# Antibody Fv variants against a rhodanese domain-containing protein

Target, a rhodanese domain-containing protein: MKQFSEVSAEEAISLTQDGTWLLDVREQDEWDRGHAPLARLVPMSKLPEGLEDVPMDQRVLVVCHAGPRSLRVTNALLDAGFEAVNVSGGMLAWTNAGGEIVSDGPDAPRVG

Starting Fv, numbered sequentially along each chain: VH: QVQLQESGPGLVKPSQTLSLTCSFSGFSLSDIRVEVGWIRQPSGKGLEWLAYIDSDGAAFYNPSLKSRLTISKDTSKNQVSLKITSVTAADTAVYFCARTENWPYAYWGQGTLVTVSS VL: DIQMTQSTSSLSASVGDRVTITCRASQRVSSSLAWYQQKPGKAVKLLIYYADNLESGVPSRFSGSGSGTDYTLTISSLQQEDFATYFCQQYYFSSTTFGQGTKLEIK

The predicted pose of the binder on its target:
Amino acid sequence: MKQFSEVSAEEAISLTQDGTWLLDVREQDEWDRGHAPLARLVPMSKLPEGLEDVPMDQRVLVVCHAGPRSLRVTNALLDAGFEAVNVSGGMLAWTNAGGEIVSDGPDAPRVG
Amino acid sequence: QVQLQESGPGLVKPSQTLSLTCSFSGFSLSDIRVEVGWIRQPSGKGLEWLAYIDSDGAAFYNPSLKSRLTISKDTSKNQVSLKITSVTAADTAVYFCARTENWPYAYWGQGTLVTVSS
Amino acid sequence: DIQMTQSTSSLSASVGDRVTITCRASQRVSSSLAWYQQKPGKAVKLLIYYADNLESGVPSRFSGSGSGTDYTLTISSLQQEDFATYFCQQYYFSSTTFGQGTKLEIK
Repeated sequence: MKQFSEVSAEEAISLTQDGTWLLDVREQDEWDRGHAPLARLVPMSKLPEGLEDVPMDQRVLVVCHAGPRSLRVTNALLDAGFEAVNVSGGMLAWTNAGGEIVSDGPDAPRVG
Repeated sequence: QVQLQESGPGLVKPSQTLSLTCSFSGFSLSDIRVEVGWIRQPSGKGLEWLAYIDSDGAAFYNPSLKSRLTISKDTSKNQVSLKITSVTAADTAVYFCARTENWPYAYWGQGTLVTVSS
Repeated sequence: DIQMTQSTSSLSASVGDRVTITCRASQRVSSSLAWYQQKPGKAVKLLIYYADNLESGVPSRFSGSGSGTDYTLTISSLQQEDFATYFCQQYYFSSTTFGQGTKLEIK
């Protein structure tokens, strides 16, 4: 197994505010319920076809709900030549660290 | 020591739901690097992946069978279950459960034969 | 959906031969590829992961190579116990598929 790098949710919040790309690989229904406002959604179920939207020339932080999907995606992106970094603990850790979330529906945003 | 064991009904009538259980020991489904999947093999044929489930409970299915499959887990019982609805003779196979270790399937059960017959 | 093709369904060889089994993906899988051995009445055994990494306990005569869409399993000096069916598998992202299998028969 190739080595990958990780960042904490606290680091990911700071990096995203400073312009680092945040890739959310959860499914659309999870995203609709609550997601980071600066994130971009490419559901894992739409990969690898959805990779055309992901930049190869800059660092990309990868997040899922709690970590397993983003870990798998990070490893695959690294092998494909991307500069991918896993966000440890996913969107659960993001919210626990005080990261902002928004929703696309009428209900209050939540990670769930 | 990692072990997985499949259990199933042996014989199922057409149109019924096939229910399979994978019981395992030596690991936890709470480990984010662990996935448990189901693979089947009809007599004399190749391996066909059916589904897997991760520690988050996210489930992924073979697209050609997705409408008939449901995978679920019970972390406290160390079990993963698969249901296949509306079975036909084409579902007769040996069914394996297997666990990843940093992708791919490093540990396999011995398989259980399920025959679909009237 | 990524299809895996093992163009040779069966192969005959003698003990001591060098054997190569091929696997082709319908699209790039970035080395997310494994090889398995299946013998009648036995559990499936992982041989190679990540295209070229030998699984613990697998004899060094087995090796994997390839990249992109074309992958190979090589047995450098075939032994009697290597009679089996060999499957490749891609595990790139959310889905996984197996090749149809190549049955290796010992002459």

All structures and binding outcomes here were computed, not measured.

## Light Phe93 to Tyr

Light Phe93 in CDR-L3, changed to Tyr, had nestled among target Leu47, Pro48, Leu51, Val73 and Ala76, its backbone hydrogen-bonded to target Arg72. In the predictions, the substitution appeared to compromise binding severely, and the starting design remained the running best. No reliable pose emerged, but this nonpolar patch may have been unable to accommodate the added hydroxyl.

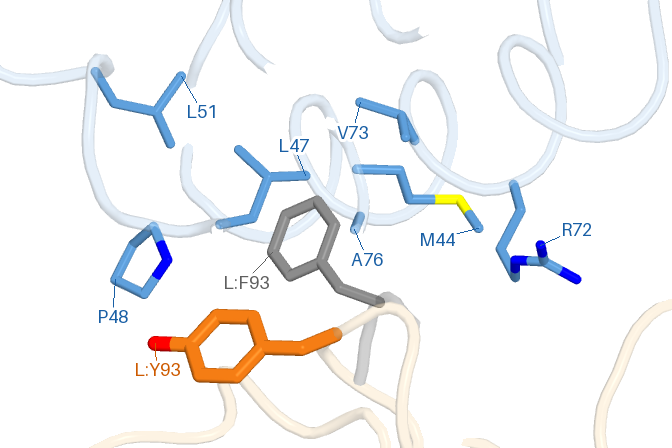
Light Phe93 (gray) to Tyr (orange), with target residues including Leu47, Leu51 and Val73 in blue. Throughout, dashed lines are the polar contacts of just the one model drawn; the text counts only contacts that most of the models share.

## Heavy Phe60 to Tyr and light Ser31 to Thr

Heavy Phe60 in CDR-H2, which touched target Met44 and Arg69, became Tyr. Light Ser31 in CDR-L1, without a stable partner, became Thr. The pair was flagged for a predicted affinity gain and carried forward.

Heavy Tyr60 kept those contacts, reached target Ser45 and hydrogen-bonded to Glu27, while light Thr31 hydrogen-bonded to target Lys2 and Asp79. The new polar contacts at either site could explain the gain.

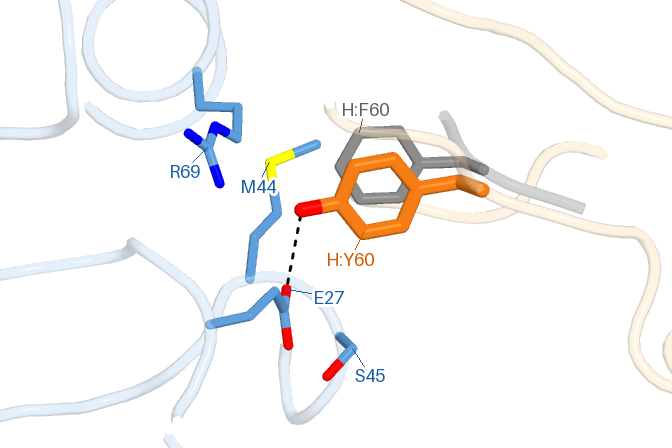
Heavy Phe60 to Tyr, with target Glu27, Met44, Ser45 and Arg69.

## Heavy Arg33 to Ile

Heavy Arg33 in CDR-H1 grazed target Met1 and Leu71. Once Ile was introduced, the modelled interaction weakened, and the variant was dropped. Ile33 met target Pro68, but heavy Ile32 lost that contact and heavy Glu35 lost its salt bridge to target Arg72, probably a poor exchange.

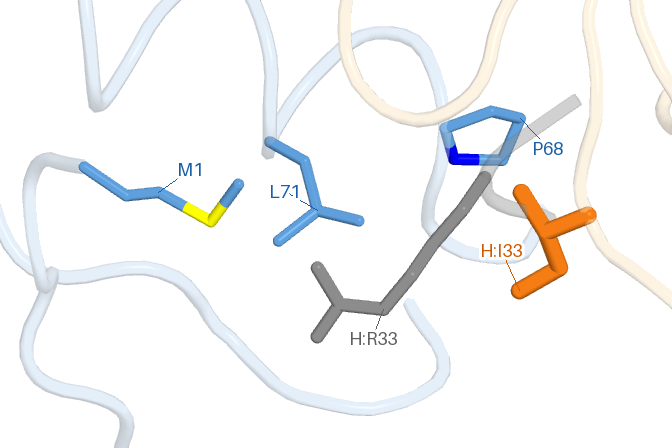
Heavy Arg33 to Ile, with target Met1, Pro68 and Leu71.

## Heavy Ile32 to Gly and light Phe93 to Gly

Glycine replaced both heavy Ile32 in CDR-H1, which lay against target Pro68 and Leu71, and light Phe93 in the nonpolar patch. This variant's predicted binding roughly paralleled the running best, which was retained.

Both sets of side-chain contacts vanished, as did the heavy Glu35 salt bridge. Light Gly93 kept the backbone bond to target Arg72, while heavy Tyr52 and Asp56 gained hydrogen bonds to target Arg72 and Gly67, respectively. These may have compensated, though the contacts did not fully explain the tolerance.

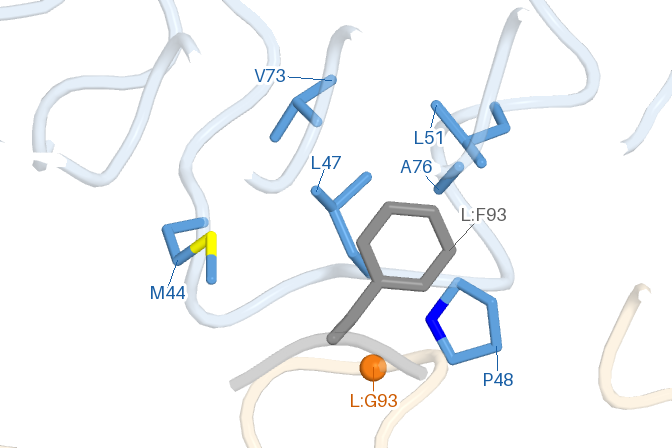
Light Phe93 to Gly, with target Leu47, Pro48, Leu51 and Val73.

## Heavy Ser55 to Leu

Heavy Ser55 in CDR-H2 only brushed target Pro68. Carrying Leu there, the binder was greatly impaired in predicted binding, so Ser stayed. Leu55 skimmed target Ala66, and heavy Ile32 and Asp54 lost target Pro68. Heavy Asp56 traded its hydrogen bond to target Ala66 for one to His65 and approached the like-charged Glu30. The added bulk probably displaced the loop.

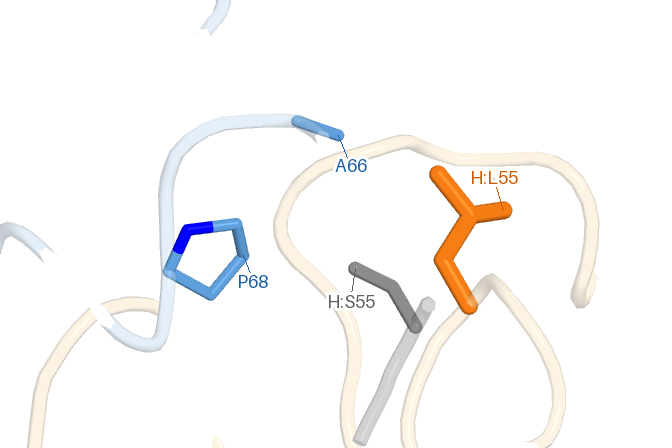
Heavy Ser55 to Leu, with target Ala66 and Pro68.

## Heavy Tyr60 to Asn and light Ser30 to Gly

Asn replaced heavy Tyr60, which contacted target Glu27, Met44, Ser45 and Arg69, and Gly replaced light Ser30 in CDR-L1, which rested on target Asp79. Grafting both onto the running best loosened its predicted grip, and neither was kept. Asn60 held no consistent contact, and Gly30 scarcely reached Asp79. Losing the ring was the likelier cause, though it was not tested alone.

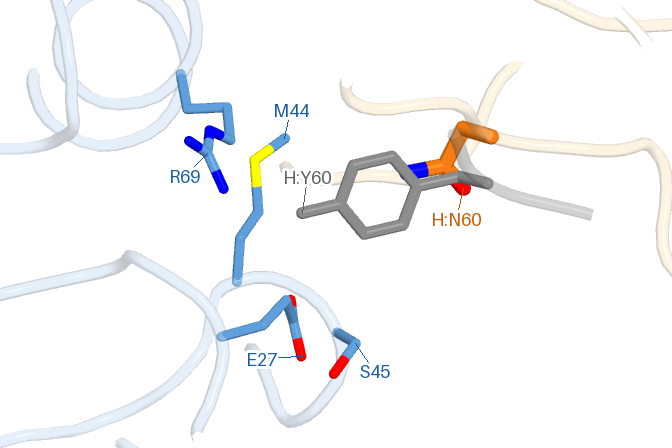
Heavy Tyr60 to Asn, with target Glu27, Met44, Ser45 and Arg69.

## Heavy Asp56 to His and light Ser32 to His

Heavy Asp56 in CDR-H2 lay against target His65, Ala66 and Pro68, hydrogen-bonding to the Ala66 backbone and forming a salt bridge with Arg69. Light Ser32 in CDR-L1 grazed target Asp79. Changing both to His appeared to compromise predicted binding severely, and the pair was discarded. The pose was uncertain; losing the negative charge was a plausible cause, but light His32 may have contributed.

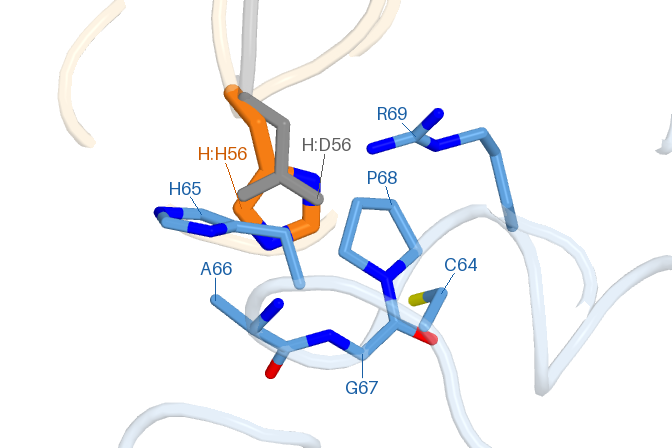
Heavy Asp56 to His, laid onto the earlier pose, with target His65, Ala66, Pro68 and Arg69.

## Light Phe93 to Val

Val replaced light Phe93 in the patch around target Leu47 and Val73. The variant was flagged for a large predicted affinity loss and set aside. It could not be placed reliably. Because the variant containing Gly93 had held up, lost packing alone seemed insufficient; the branched Val may have disturbed the backbone that bonded to target Arg72.

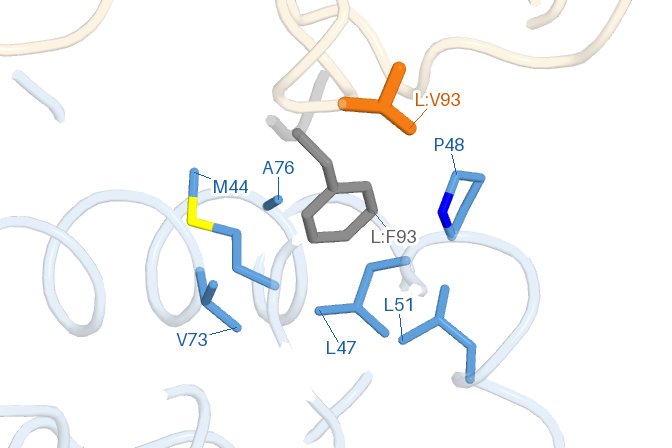
Light Phe93 to Val, laid onto the earlier pose, with target Leu47, Leu51 and Val73.

## Light Asn53 to Ser

Light Asn53 in CDR-L2 had no lasting contact with the target. Once Ser was introduced, the computed interaction strengthened, making this the running best. Ser53 also lacked a partner, although heavy Trp103 in CDR-H3 now reached target Asn75. Any effect was presumably indirect.

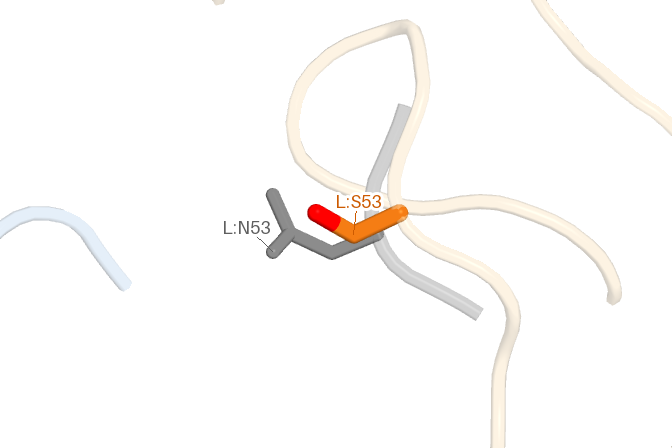
Light Asn53 to Ser, with no target residue near enough to draw.

## Light Ser94 to Ile

Light Ser94 in CDR-L3 touched target Met44 and hydrogen-bonded to its backbone. The Ser94 to Ile variant underperformed the running best in predicted binding and was not kept. Ile94 lay against target Met44 and Ser45 but had no hydroxyl to donate, and light Tyr91 lost its backbone bond to target Arg72. Extra packing apparently could not replace those bonds.

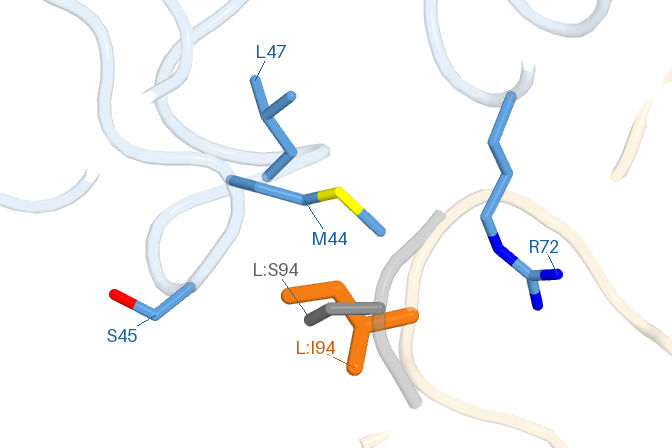
Light Ser94 to Ile, with target Met44, Ser45, Leu47 and Arg72.

## Heavy Arg33 to Trp

Heavy Arg33 lightly touched target Met1, Phe4 and Leu71. Carrying Trp instead, the binder was predicted to bind less well than the running best, so Arg stayed. Trp33 settled on target Pro68 and Leu71, and the pose shifted. Heavy Asp54 gained a salt bridge to target Arg69, but heavy Ile32 lost target Leu71 and heavy Asp56 its bond to target Ala66. Like Ile33, Trp33 may have competed for surface that Ile32 already covered.

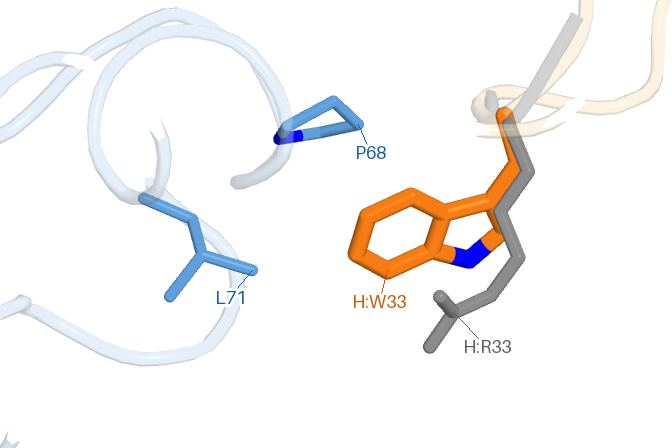
Heavy Arg33 to Trp, the old binder laid onto the new pose, with target Pro68 and Leu71.

## Light Ser30 to Asn and light Glu55 to Gln

Asn replaced light Ser30, by now only brushing target Asp79 and Ala80, and Gln replaced light Glu55 in CDR-L2, which had no regular partner. Grafting both onto the running best improved its predicted grip, and both were kept. The contacts were unchanged and offered no explanation for the gain.

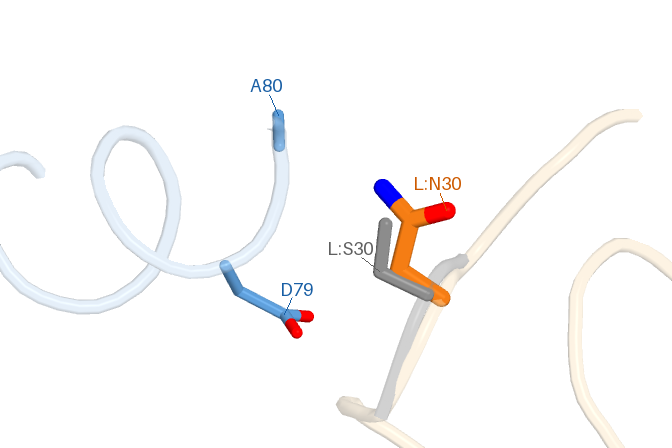
Light Ser30 to Asn, with target Asp79 and Ala80.

## Heavy Ser55 to Ile and light Tyr92 to Lys

Heavy Ser55, at the edge of target Pro68, became Ile, and light Tyr92 in CDR-L3, which covered target Pro48 and Ala76, became Lys. As modelled, the pair appeared to compromise binding greatly and was dropped.

Ile55 made no stable contact, Lys92 only grazed target Arg72 and Ala76, and heavy Ile32 and Trp103 lost target Leu71. Bulk at heavy 55, as with Leu, or charge beside a nonpolar surface could have been responsible.

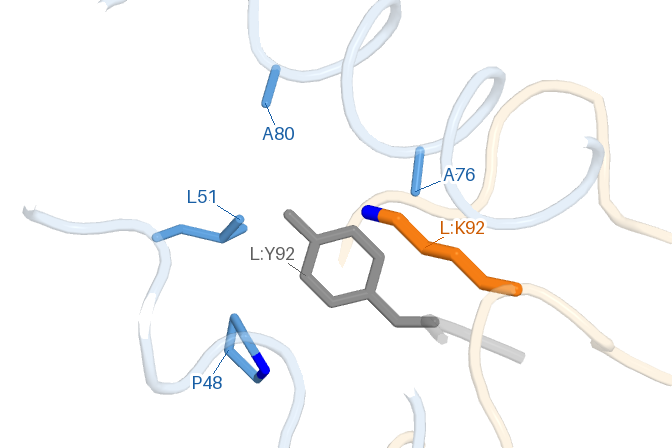
Light Tyr92 to Lys, with target Pro48, Leu51, Ala76 and Ala80.

## Heavy Pro104 to Ala

Heavy Pro104 in CDR-H3, which made no persistent target contact, became Ala. The substitution was flagged for a predicted affinity gain and joined the running best. Ala104 had no partner either, so contacts did not explain it. Removing proline's backbone constraint may have helped neighbouring heavy Trp103 settle.

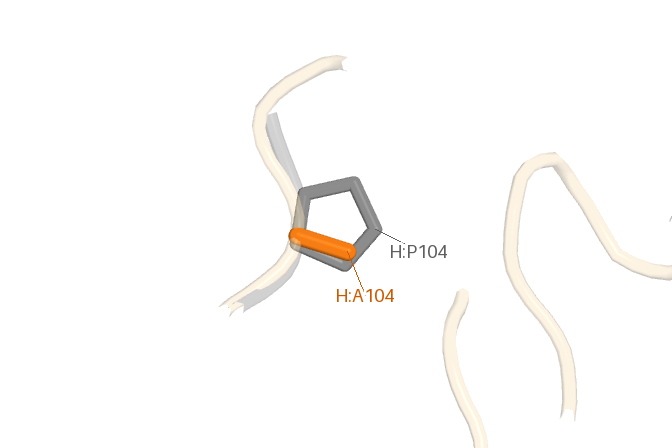
Heavy Pro104 to Ala, with no target residue near enough to draw.

## Light Tyr50 to Phe

Light Tyr50 in CDR-L2 skimmed target Lys2 and Asn75. Once Phe was introduced, the predicted interaction persisted essentially unaltered, and Tyr was retained. Phe50 rested against target Lys2, and the hydroxyl seemed to matter little.

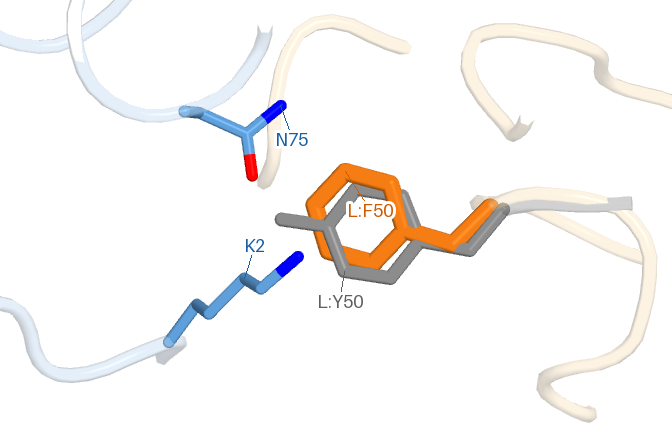
Light Tyr50 to Phe, with target Lys2 and Asn75.

## Heavy Asp56 to Leu

Heavy Asp56 still engaged the target's Ala66 backbone and Arg69. The Asp56 to Leu variant fell far below the running best in predicted binding and was discarded. No dependable pose was found. Leu resembles Asp in shape but cannot make either polar interaction, suggesting that the carboxylate mattered.

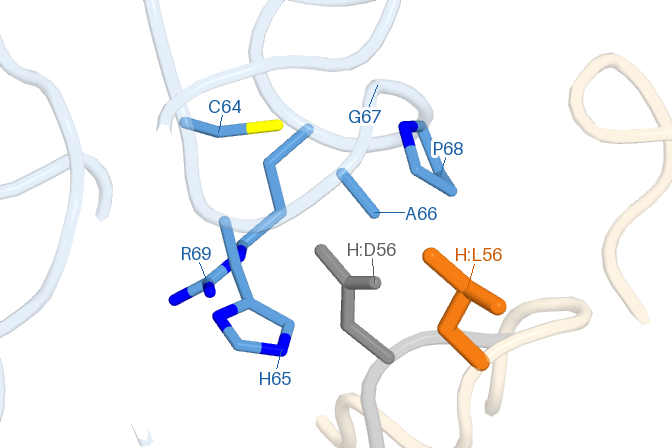
Heavy Asp56 to Leu, with target His65, Ala66, Pro68 and Arg69.

## Heavy Asp56 to Tyr and light Ser94 to Ile

Tyr replaced heavy Asp56, the partner of target Ala66 and Arg69, and Ile replaced light Ser94, the partner of target Met44. Carrying both, the binder was severely impaired in predicted binding, and the running best stood.

Tyr56 touched target Ala66 and Pro68, and Ile94 target Met44 and Ser45, without the former polar bonds. Heavy Tyr60 also lost target Glu27. Ile94 alone had cost less in an earlier background, so Tyr56 probably added to the loss.

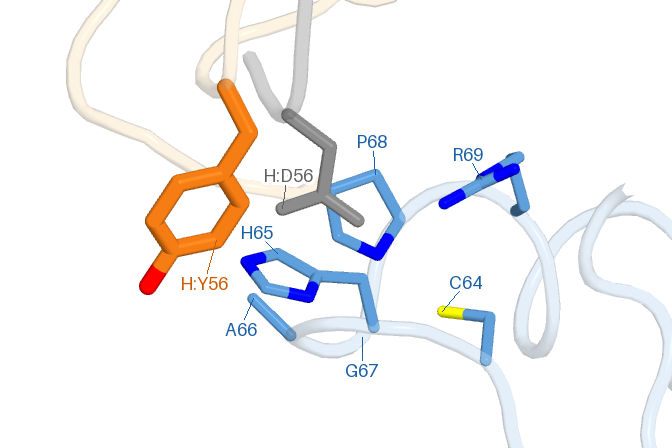
Heavy Asp56 to Tyr, with target His65, Ala66, Pro68 and Arg69.

## The combined substitutions

The overall best design carried heavy Phe60 to Tyr and Pro104 to Ala, with light Ser30 to Asn, Ser31 to Thr, Asn53 to Ser and Glu55 to Gln. It was predicted to bind far better than the start, through a confidently modelled interface.

Final Fv: VH: QVQLQESGPGLVKPSQTLSLTCSFSGFSLSDIRVEVGWIRQPSGKGLEWLAYIDSDGAAYYNPSLKSRLTISKDTSKNQVSLKITSVTAADTAVYFCARTENWAYAYWGQGTLVTVSS VL: DIQMTQSTSSLSASVGDRVTITCRASQRVNTSLAWYQQKPGKAVKLLIYYADSLQSGVPSRFSGSGSGTDYTLTISSLQQEDFATYFCQQYYFSSTTFGQGTKLEIK

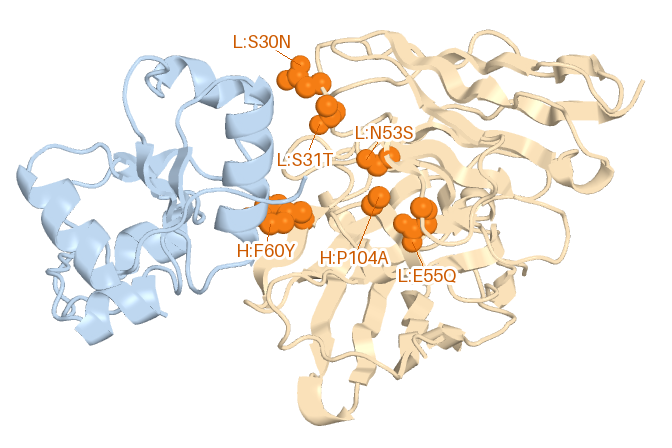
The final complex, with the target pale blue, the binder pale orange and side chains differing from the start as orange spheres.

## What this target wants from a binder

On the heavy chain, the predictions favored Asp56 for pairing with target Arg69 and the Ala66 backbone, a small Ser55 beside it, and Tyr60 with its ring on target Met44 and a hydrogen bond to Glu27. Target Arg72 was held by heavy Glu35, Tyr52 and Trp103 and the backbones of light Tyr91 and Phe93.

On the light chain, they favored small hydroxyl side chains, with Ser94 at target Met44 and, less certainly, Thr31 at target Asp79. Aromatic Tyr92 and Phe93 covered the target's nonpolar helical patch, although Gly93 was tolerated alongside heavy Gly32. Light Ser53 and heavy Ala104 helped without steady contacts of their own.

The predictions argued against removing the acid at heavy 56, placing bulky nonpolar residues at heavy 33, heavy 55 or light 94, and using Tyr or Val at light 93.